Fitting an antibody to an AsnC/Lrp family regulator

How does an antibody grip a surface where acidic side chains, aromatic rings and exposed backbone lie side by side? The charges need partners, the rings need cover, and backbone groups that give up water need hydrogen bonds in return. That is the problem at this site on an AsnC/Lrp family transcriptional regulator from Paracoccaceae.

Here is the target: MRCVFVQFRCQPGKTYAVADAIYEREVVSELYSTSGEYDLIAKVYIPEEADVGHWLNETLFGIEGIARTLTTMTFRAF

And here is our starting antibody Fv: VH: QVQLVESGPEMRKPGESLKISCKTSGYNPFFQYIAWVRQLPGKGLQWMGIIRPWRGTARYHPSVQGHVTMSTDSSLTTAYLQWSSLKASDTGIYYCARFHPGPFEPDKENSWGQGTLVTVSS VL: DIQLTQSPDSLAVSLGERATINCKSSQSLLYKTYKLSRLAWYQHKSGQPPKLLFFWASFRASGVSDRFSGSGSGTDFTLTIDNLQAEDVALYYCQHENLYSHNFGQGTKLEIK

The predicted pose of the binder on its target:
């Protein structure tokens, strides 16, 4: 499994609805509300053999209320 | 350290109300789910329901739907299991457990309370 | 509703031997997102809370001896205990768990022969 972080900017008033929809997908280990340019950050595990962009599009990015995302790949845990 | 501490043993008569508690610590309450599981005398483990403290949304096993209520306190650190009218058949041990929905995490083993013995007899 | 059926209901095995417990689900437990089956195994000793052994059928929980192994997918799952020790005497349960349901199998009692 590959670990990635996904930040979500939500449409006005949609952050809690988006957070609920993300939880219902049962693919996040951690989910936080954040300040700044993004509203949420998720820690997500993706199958090693999967295309990350395609997998995220099918799994998370179709959720209504998302305005934009930023995906951060990870390489080494310390 | 994640801990779930349940309230102490309870003795009641049929028809009485009861509210037992499960206090959680060592974990962010917004990112945990609390399940209730019981063991009736001579029976195996039976899942009763699950609640997400942040939203207060509960889902019940059909066998206890309408008989029990699950809730949380305002701080989201204490989950409750409540009967408005106990039956003798409610006698058993009641566990709370933390459910972690993610596939991989170093702290992903579920944590369990020690159990609350509930005895309902006339 | 997903029902889990364990076999056998009880099992007596000599010290140092292998114990095998089976679990069958009424429906596939495959979570298509990860292509993994949503099946957990628990050990339950009297006077203690249940202890998680495996999740997602074969993923070992922290602190679980490598004498234990979980296998299977879809509808058929197996818990195996090699080199059985006295401390392994317990009830064992399979469980399907997600955000909607956490149903247990009926349990299997494991004893020393």
């Amino acid at each position: 499994m590959r670990c990635v972080f996904v930040q979500f900017r939500c449409q006005p008033g949609k952050t809690y609805a988006v957070a609920d929809a993300i939880y219902e997908r049962e693919v996040v280990s951690e989910l936080y509300s954040t300040s700044g340019e993004y509203d949420l950050i998720a820690k997500v595990y993706i199958p090693e053999e999967a295309d990350v962009g395609h997998w995220l599009n099918e799994t998370l990015f179709g959720i209504e209320g998302i305005a934009r995302t930023l995906t951060t790949m990870t390489f080494r845990a310390f | 350290q994640v801990q779930l501490v349940e309230s102490g043993p309870e003795m009641r008569k049929p028809g009485e109300s009861l509210k037992i508690s499960c206090k959680t610590s060592g974990y962010n309450p917004f990112f945990q789910y609390i399940a209730w599981v019981r063991q009736l005398p001579g029976k195996g483990l039976q899942w009763m329901g699950i609640i997400r403290p942040w939203r207060g949304t509960a889902r019940y096993h059909p066998s206890v739907q309408g008989h029990v209520t699950m809730s949380t306190d305002s701080s989201l650190t204490t989950a409750y299991l409540q009967w408005s009218s106990l039956k003798a058949s409610d006698t058993g041990i009641y566990y709370c457990a933390r459910f972690h929905p993610g596939p991989f995490e170093p702290d992903k083993e579920n944590s369990w309370g020690q159990g609350t013995l509930v005895t309902v007899s006339s | 509703d997903i029902q889990l059926t364990q076999s056998p209901d009880s099992l007596a095995v000599s010290l140092g031997e292998r114990a095998t417990i089976n679990c069958k689900s009424s429906q596939s437990l495959l979570y298509k997102t990860y292509k993994l089956s949503r099946l957990a195994w628990y050990q339950h000793k009297s006077g203690q809370p249940p202890k998680l052994l495996f999740f997602w059928a074969s993923f070992r929980a922290s602190g679980v001896s490598d004498r234990f192994s979980g296998s299977g997918s879809g509808t058929d799952f197996t818990l195996t205990i090699d080199n059985l020790q006295a401390e392994d005497v317990a009830l064992y349960y399979c469980q399907h768990e997600n955000l909607y349901s956490h149903n247990f199998g009926q349990g299997t009692k494991l004893e020393i022969k």

All structures and outcomes here are computed predictions, not laboratory measurements. Antibody residues carry H: or L: for the heavy or light chain, each numbered sequentially, and target residues have no prefix.

At the start, the heavy chain sets H:Phe31 against Tyr23, Leu31 and Tyr32, while H:Arg52 and H:Arg55 pair with Asp20 on a helix. The light chain gathers around the loop holding Glu26 and Val27 and reaches across to Trp55. Each round mutates the running best and is compared with it.

Round one puts serine in place of H:Glu105, in CDR-H3, and glutamine in place of L:Tyr34, in CDR-L1. The prediction is essentially unchanged. The tyrosine lies against Met1, Val27, Pro47 and Trp55 and hydrogen-bonds to the backbone of Val27 and Tyr45; glutamine keeps only Met1. Serine, meanwhile, removes a negative charge near Glu30. Loss and relief may cancel, and we keep the starting design.

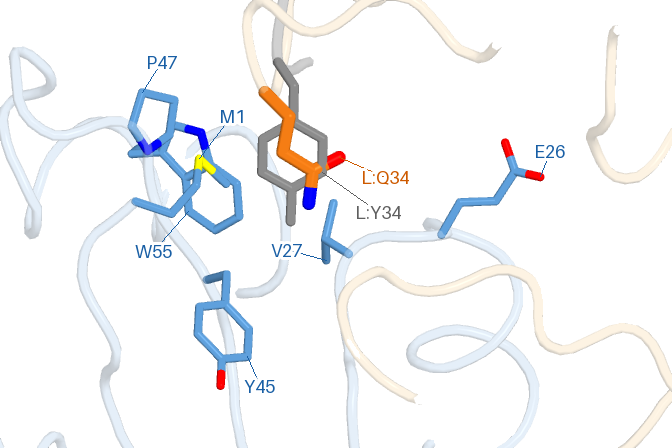
Glutamine (orange) in place of L:Tyr34 (gray), with target residues including Met1, Val27 and Trp55 in blue. Here and below, any dashes link polar atoms that lie close in one sampled model; a bond that most other predictions lack is treated as absent in the text.

Round two tries asparagine in place of L:Tyr34 and tyrosine in place of L:Asn98, and comes out behind in the prediction. The original L:Asn98, in CDR-L3, only grazes Glu26. Losing the ring at L:34 is a plausible cause, but the variant cannot be placed reliably, so its contacts are unknown.

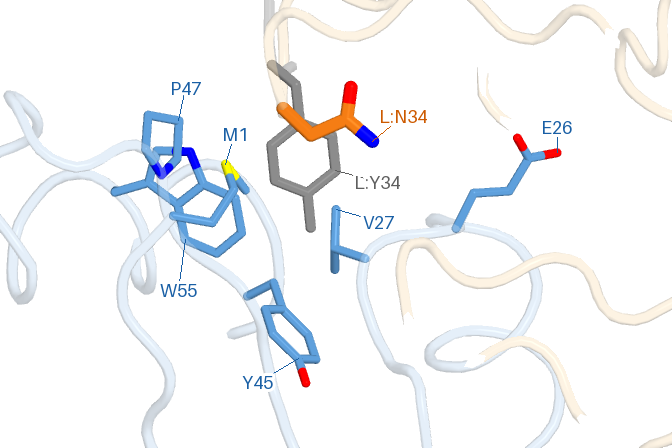
Asparagine in place of L:Tyr34, shown with Met1, Val27, Tyr45, Pro47 and Trp55.

With arginine in place of L:Tyr34 and phenylalanine in place of L:Tyr100, in round three, the modelled interface deteriorates sharply. L:Tyr100 starts with only a faint touch on Glu24. A charge may sit badly among the largely nonpolar neighbours of L:34, though again there is no trustworthy geometry to inspect.

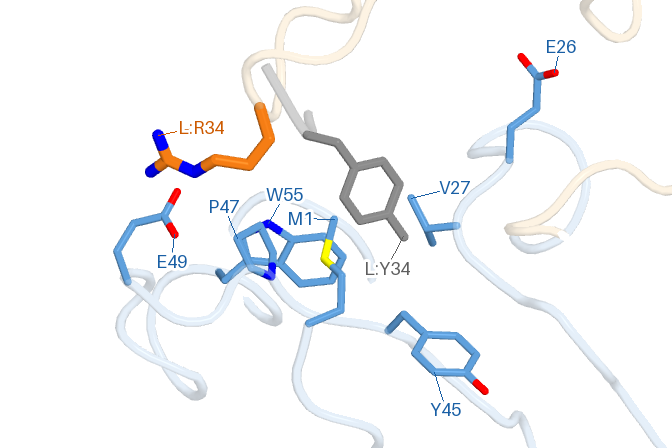
Arginine in place of L:Tyr34, overlaid on the earlier design's pose, with Met1, Val27, Pro47, Glu49 and Trp55.

Round four brings threonine in place of L:Tyr31 and aspartate in place of L:Tyr34, a pair expected to reduce affinity. Threonine gives up both a hydrogen bond to the Arg25 backbone and contact with Glu26, while aspartate retains only Pro47. Gains elsewhere, including a salt bridge from H:Arg52 to Glu24, apparently cannot replace these CDR-L1 rings.

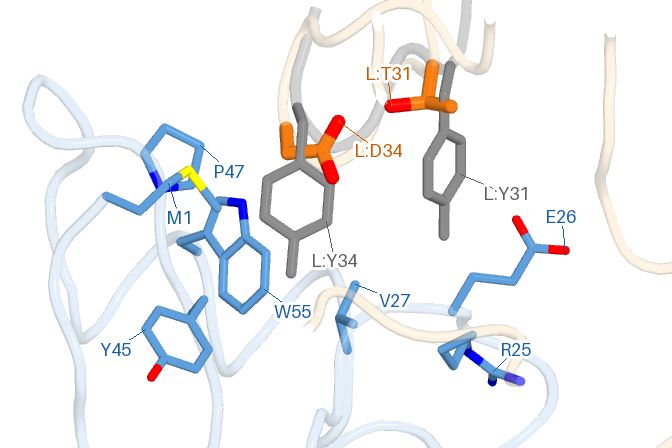
Threonine in place of L:Tyr31 and aspartate in place of L:Tyr34, with Arg25, Glu26, Pro47 and Trp55.

In round five, glutamine in place of L:Arg38 leaves predicted affinity about level. This CDR-L1 residue loses its salt bridge to Glu26, while H:Glu105 no longer sits close to Glu30. The bridge may be worth little, or its loss may be offset. The arginine stays.

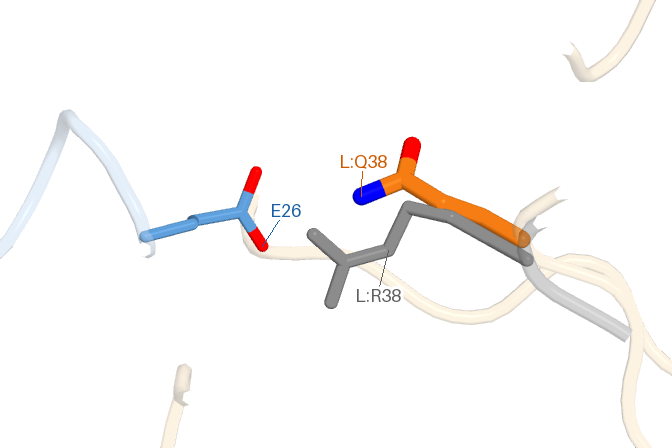
Glutamine in place of L:Arg38, beside Glu26.

Round six combines valine in place of H:Phe31 with lysine in place of L:Tyr34, and the modelled interface deteriorates. The smaller valine, in CDR-H1, reaches Tyr32 but no longer Tyr23 or Leu31, and lysine finds no lasting partner. Both mutations remove aromatic surface, so either could be responsible.

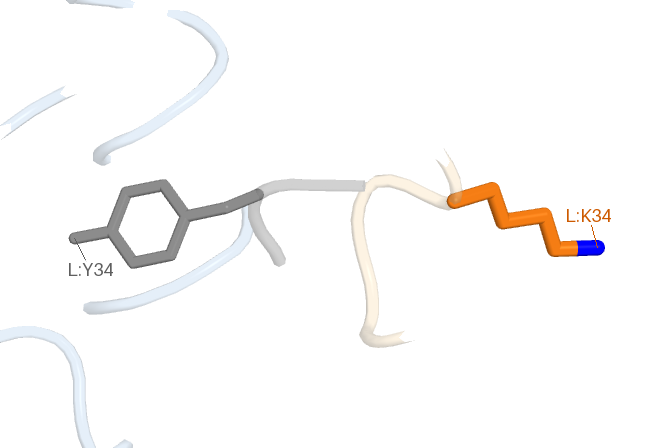
Lysine in place of L:Tyr34, with the old binder overlaid on the new pose and no target residue near enough to draw.

Leucine in place of H:Phe30, in round seven, makes no appreciable difference to the prediction. The backbone hydrogen bond from this position to Tyr23 disappears, but neighbouring H:Phe31 forms one instead. The ring itself seems to contribute little.

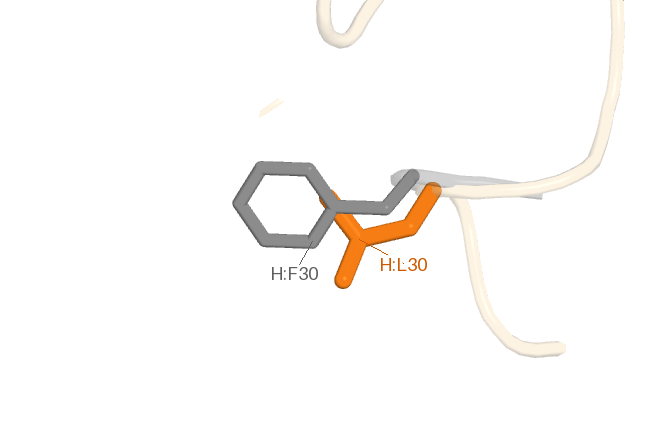
Leucine in place of H:Phe30, with no target residue in drawing range.

Round eight tests leucine in place of H:Phe104, and the modelled interface holds steady. Either side chain rests on Met1 and Tyr45, suggesting that this CDR-H3 contact does not require an aromatic ring. The starting design is still the running best.

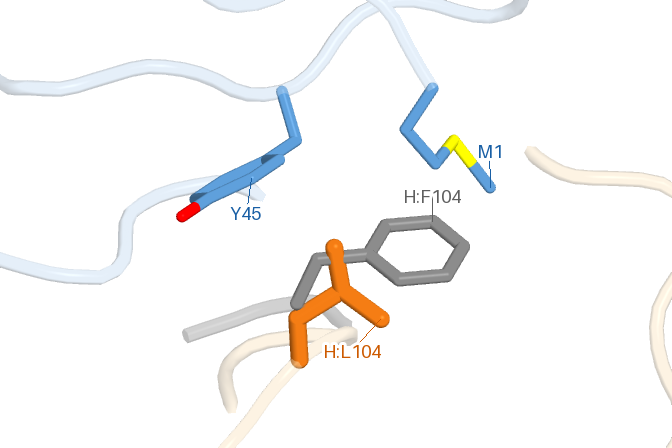
Leucine in place of H:Phe104, with Met1 and Tyr45.

Round nine puts tyrosine in place of H:Phe30 and proline in place of L:Thr33, and comes out ahead in the prediction. The tyrosine merely brushes Tyr23, without the earlier backbone hydrogen bond. Proline preserves threonine's backbone bond and packing with Trp55 and also reaches Thr59. Its compact ring may suit that helix face and stiffen CDR-L1, although the pairing prevents us from assigning credit. Both mutations enter the running best.

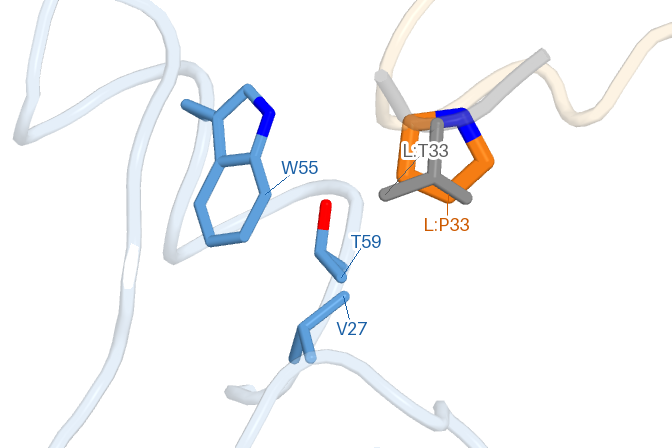
Proline in place of L:Thr33, with Val27, Trp55 and Thr59.

In round ten, leucine in place of H:Phe31 and proline in place of H:Trp54 leave the prediction much the same. Leucine trades Tyr23, Leu31 and Tyr32 for Glu30, and proline makes no stable contact. The CDR-H2 tryptophan by now only skims Asp20, so there may be little to lose there. Neither mutation is kept.

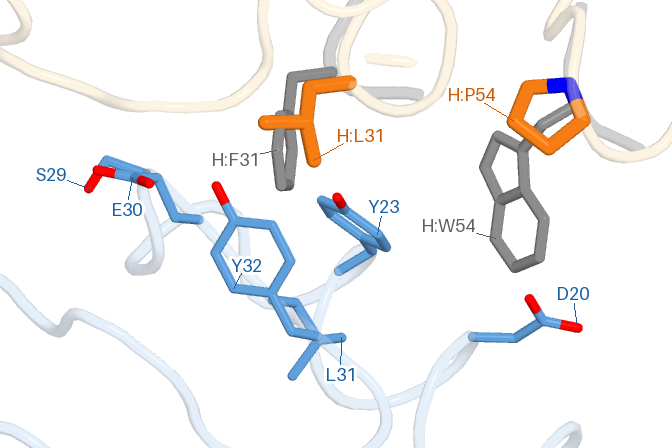
Leucine in place of H:Phe31 and proline in place of H:Trp54, with Asp20, Tyr23, Glu30, Leu31 and Tyr32.

Round eleven uses lysine in place of H:Arg55 and lysine in place of L:Leu99, with no real change in expected affinity. At H:55, the positive charge still pairs with Asp20. At L:99, lysine keeps leucine's contacts with Glu24 and Glu26 and adds a hydrogen bond to the Glu24 backbone. These look like near-equivalent replacements, and the running best stands.

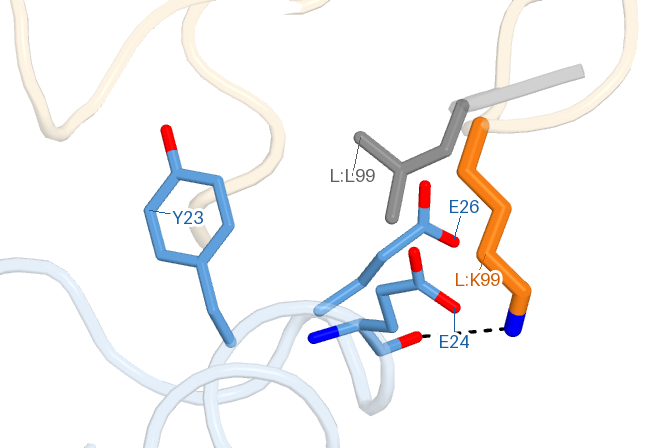
Lysine in place of L:Leu99, with Tyr23, Glu24 and Glu26.

Aspartate in place of H:Glu105 and serine in place of L:Asn98 finish level in the prediction for round twelve. In the running best, the glutamate now bridges to Lys43 and hydrogen-bonds to Ser29 and Tyr45, though it remains near Glu30. The shorter aspartate loses attraction and repulsion alike, which may balance out. Serine stays at the fringe of Glu26, and neither mutation carries forward.

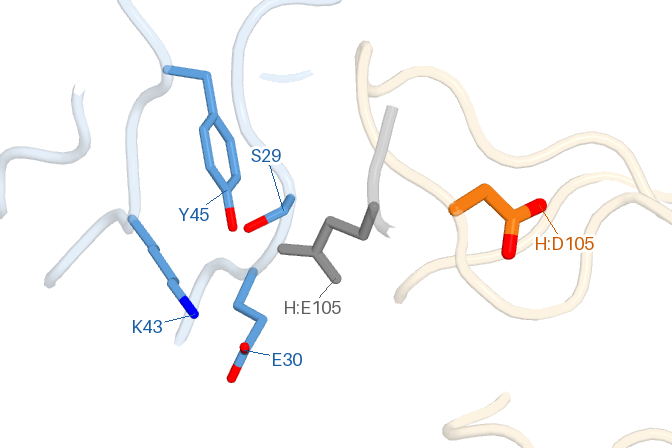
Aspartate in place of H:Glu105, with Ser29, Glu30, Lys43 and Tyr45.

Round thirteen places tryptophan at H:31, in place of phenylalanine, and serine in place of L:Tyr34, and is expected to reduce affinity. Tryptophan keeps Tyr23 and Tyr32 and gains a backbone hydrogen bond to Tyr23, but loses Leu31. Serine scarcely reaches Met1 and Pro47. The space vacated by the tyrosine seems the likelier cost, though it is not tested alone.

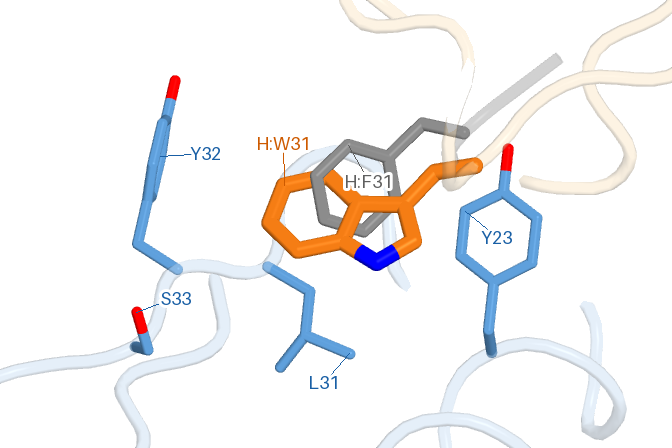
Tryptophan in place of H:Phe31, with the old binder overlaid on the new pose, near Tyr23, Leu31 and Tyr32.

With methionine in place of H:Phe104, in round fourteen, the modelled interface neither gains nor loses. The phenylalanine is by now only marginally touching Tyr45, and methionine holds no steady contact, consistent with a peripheral position.

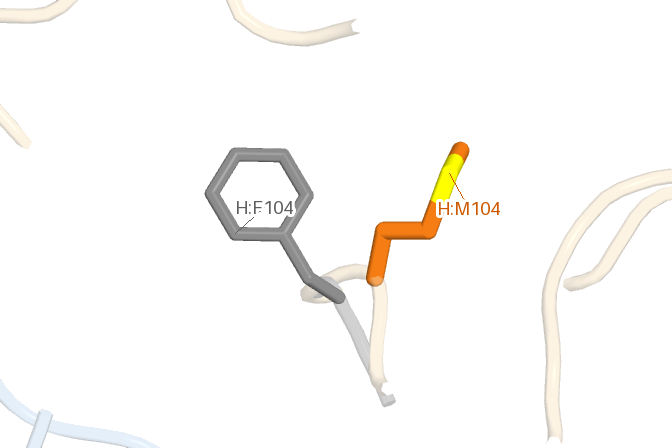
Methionine in place of H:Phe104, with no target residue close enough to show.

Round fifteen introduces leucine in place of H:Gly102, and the modelled interface improves. Glycine hardly meets Val28, whereas leucine lies along Glu26, Val27, Val28 and Ser29. Nearby in CDR-H3, H:Pro101 shifts from Tyr23 to Glu26, and H:Lys108 settles against Ser29 and Glu30. Here a single mutation earns the credit, probably by filling empty space along the target loop, and it joins the running best.

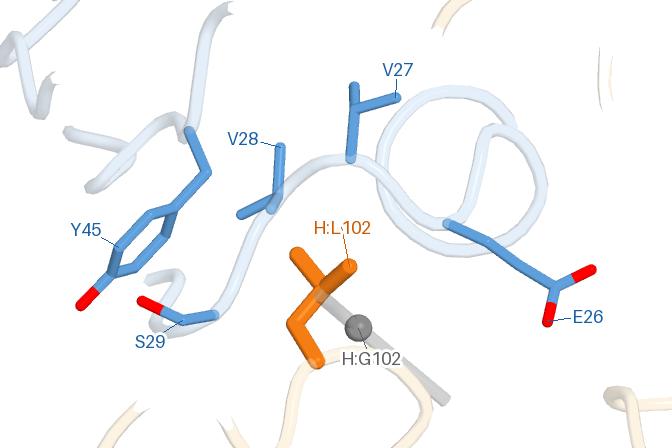
Leucine in place of H:Gly102, with Glu26, Val27, Val28, Ser29 and Tyr45.

In round sixteen, serine in place of H:Glu105, this time alone, comes out far behind in the prediction. The Lys43 salt bridge and Tyr45 hydrogen bond vanish, H:Leu102 loses Glu26, and H:Lys108 leaves Ser29 and Glu30. Why is serine tolerated in round one? There the glutamate has no such bonds to lose. Since aspartate also sheds them without penalty in round twelve, the cost may reflect the missing charge, or a dependence that arises with H:Leu102.

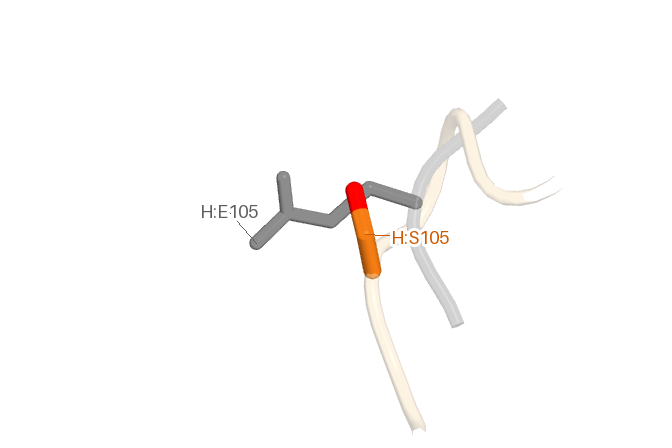
Serine in place of H:Glu105, with the old binder overlaid on the new pose and no target residue within drawing distance.

Round seventeen tries histidine in place of H:Arg55, and predicted affinity stays about the same. Shorter and mostly uncharged, histidine drops the Asp20 salt bridge, while L:Tyr100 gains a hydrogen bond to Glu24 that may compensate. We keep the arginine.

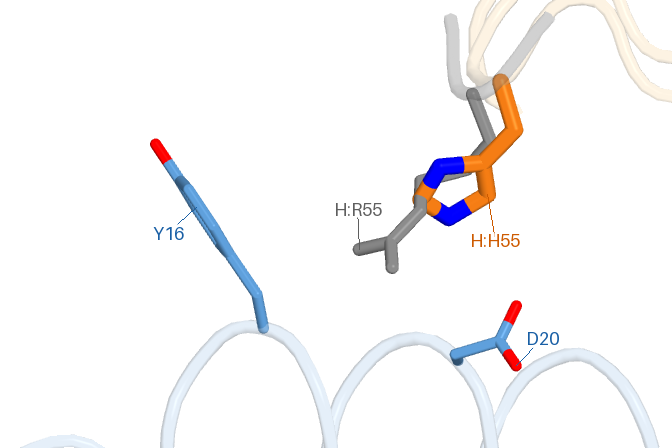
Histidine in place of H:Arg55, with Tyr16 and Asp20.

Round eighteen pairs histidine in place of L:Tyr31 with alanine in place of L:Asn98, and is expected to enhance affinity. Histidine moves the hydrogen bond from the backbone of Arg25 to that of Glu26 and rests against Glu26, which alanine, like asparagine, only grazes. L:Pro33 gains Val27, and L:Tyr100 both touches and hydrogen-bonds to Glu24. Together the mutations seem to seat the light chain more snugly, and both are kept.

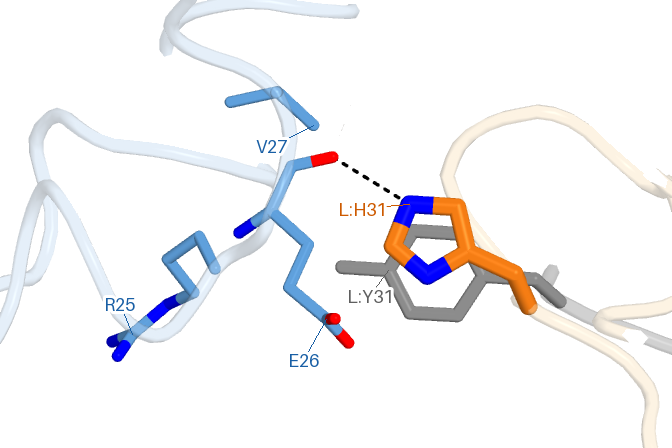
Histidine in place of L:Tyr31, with Arg25, Glu26 and Val27.

That gives us the overall best design, far ahead of the start in the prediction and with a confidently modelled interface. It carries H:Tyr30, H:Leu102, L:His31, L:Pro33 and L:Ala98.

Here is its sequence: VH: QVQLVESGPEMRKPGESLKISCKTSGYNPYFQYIAWVRQLPGKGLQWMGIIRPWRGTARYHPSVQGHVTMSTDSSLTTAYLQWSSLKASDTGIYYCARFHPLPFEPDKENSWGQGTLVTVSS VL: DIQLTQSPDSLAVSLGERATINCKSSQSLLHKPYKLSRLAWYQHKSGQPPKLLFFWASFRASGVSDRFSGSGSGTDFTLTIDNLQAEDVALYYCQHEALYSHNFGQGTKLEIK

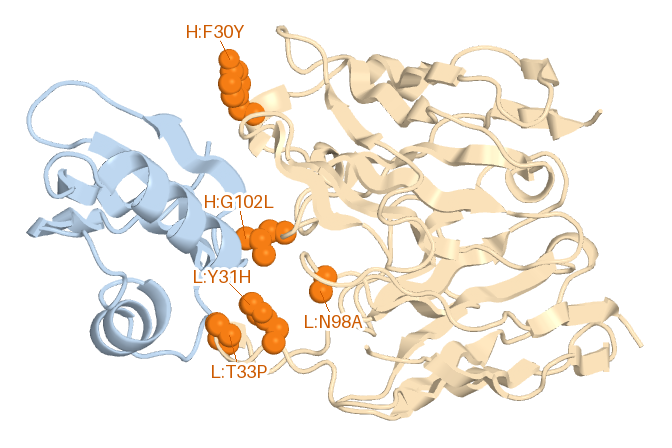
The whole final complex, with the target pale blue, the binder pale orange and side chains that differ from the start as orange spheres.

So what does this target want? The predictions favor close coverage of Glu26 through Ser29 from both chains. A nonpolar side chain such as leucine at H:102 is the clearest gain, next to H:His100 and its bond to the Ser29 backbone. At L:34 they favor tyrosine, whose ring fits among Met1, Val27, Pro47 and Trp55 while the residue also bonds to target backbone. Proline at L:33 and a hydrogen-bonding histidine at L:31 are favored too, though each arrives with a partner mutation.

Around that core, the models favor glutamate at H:105, long enough to reach Lys43 and Tyr45, and accept phenylalanine or leucine at H:31. They are more relaxed about H:104 and the salt bridges from H:55 and L:38. What they warn against is serine at H:105 once H:Leu102 is present, and small polar or charged residues at L:34. Every variant lacking that tyrosine falls behind, except the one with glutamine, which only draws level.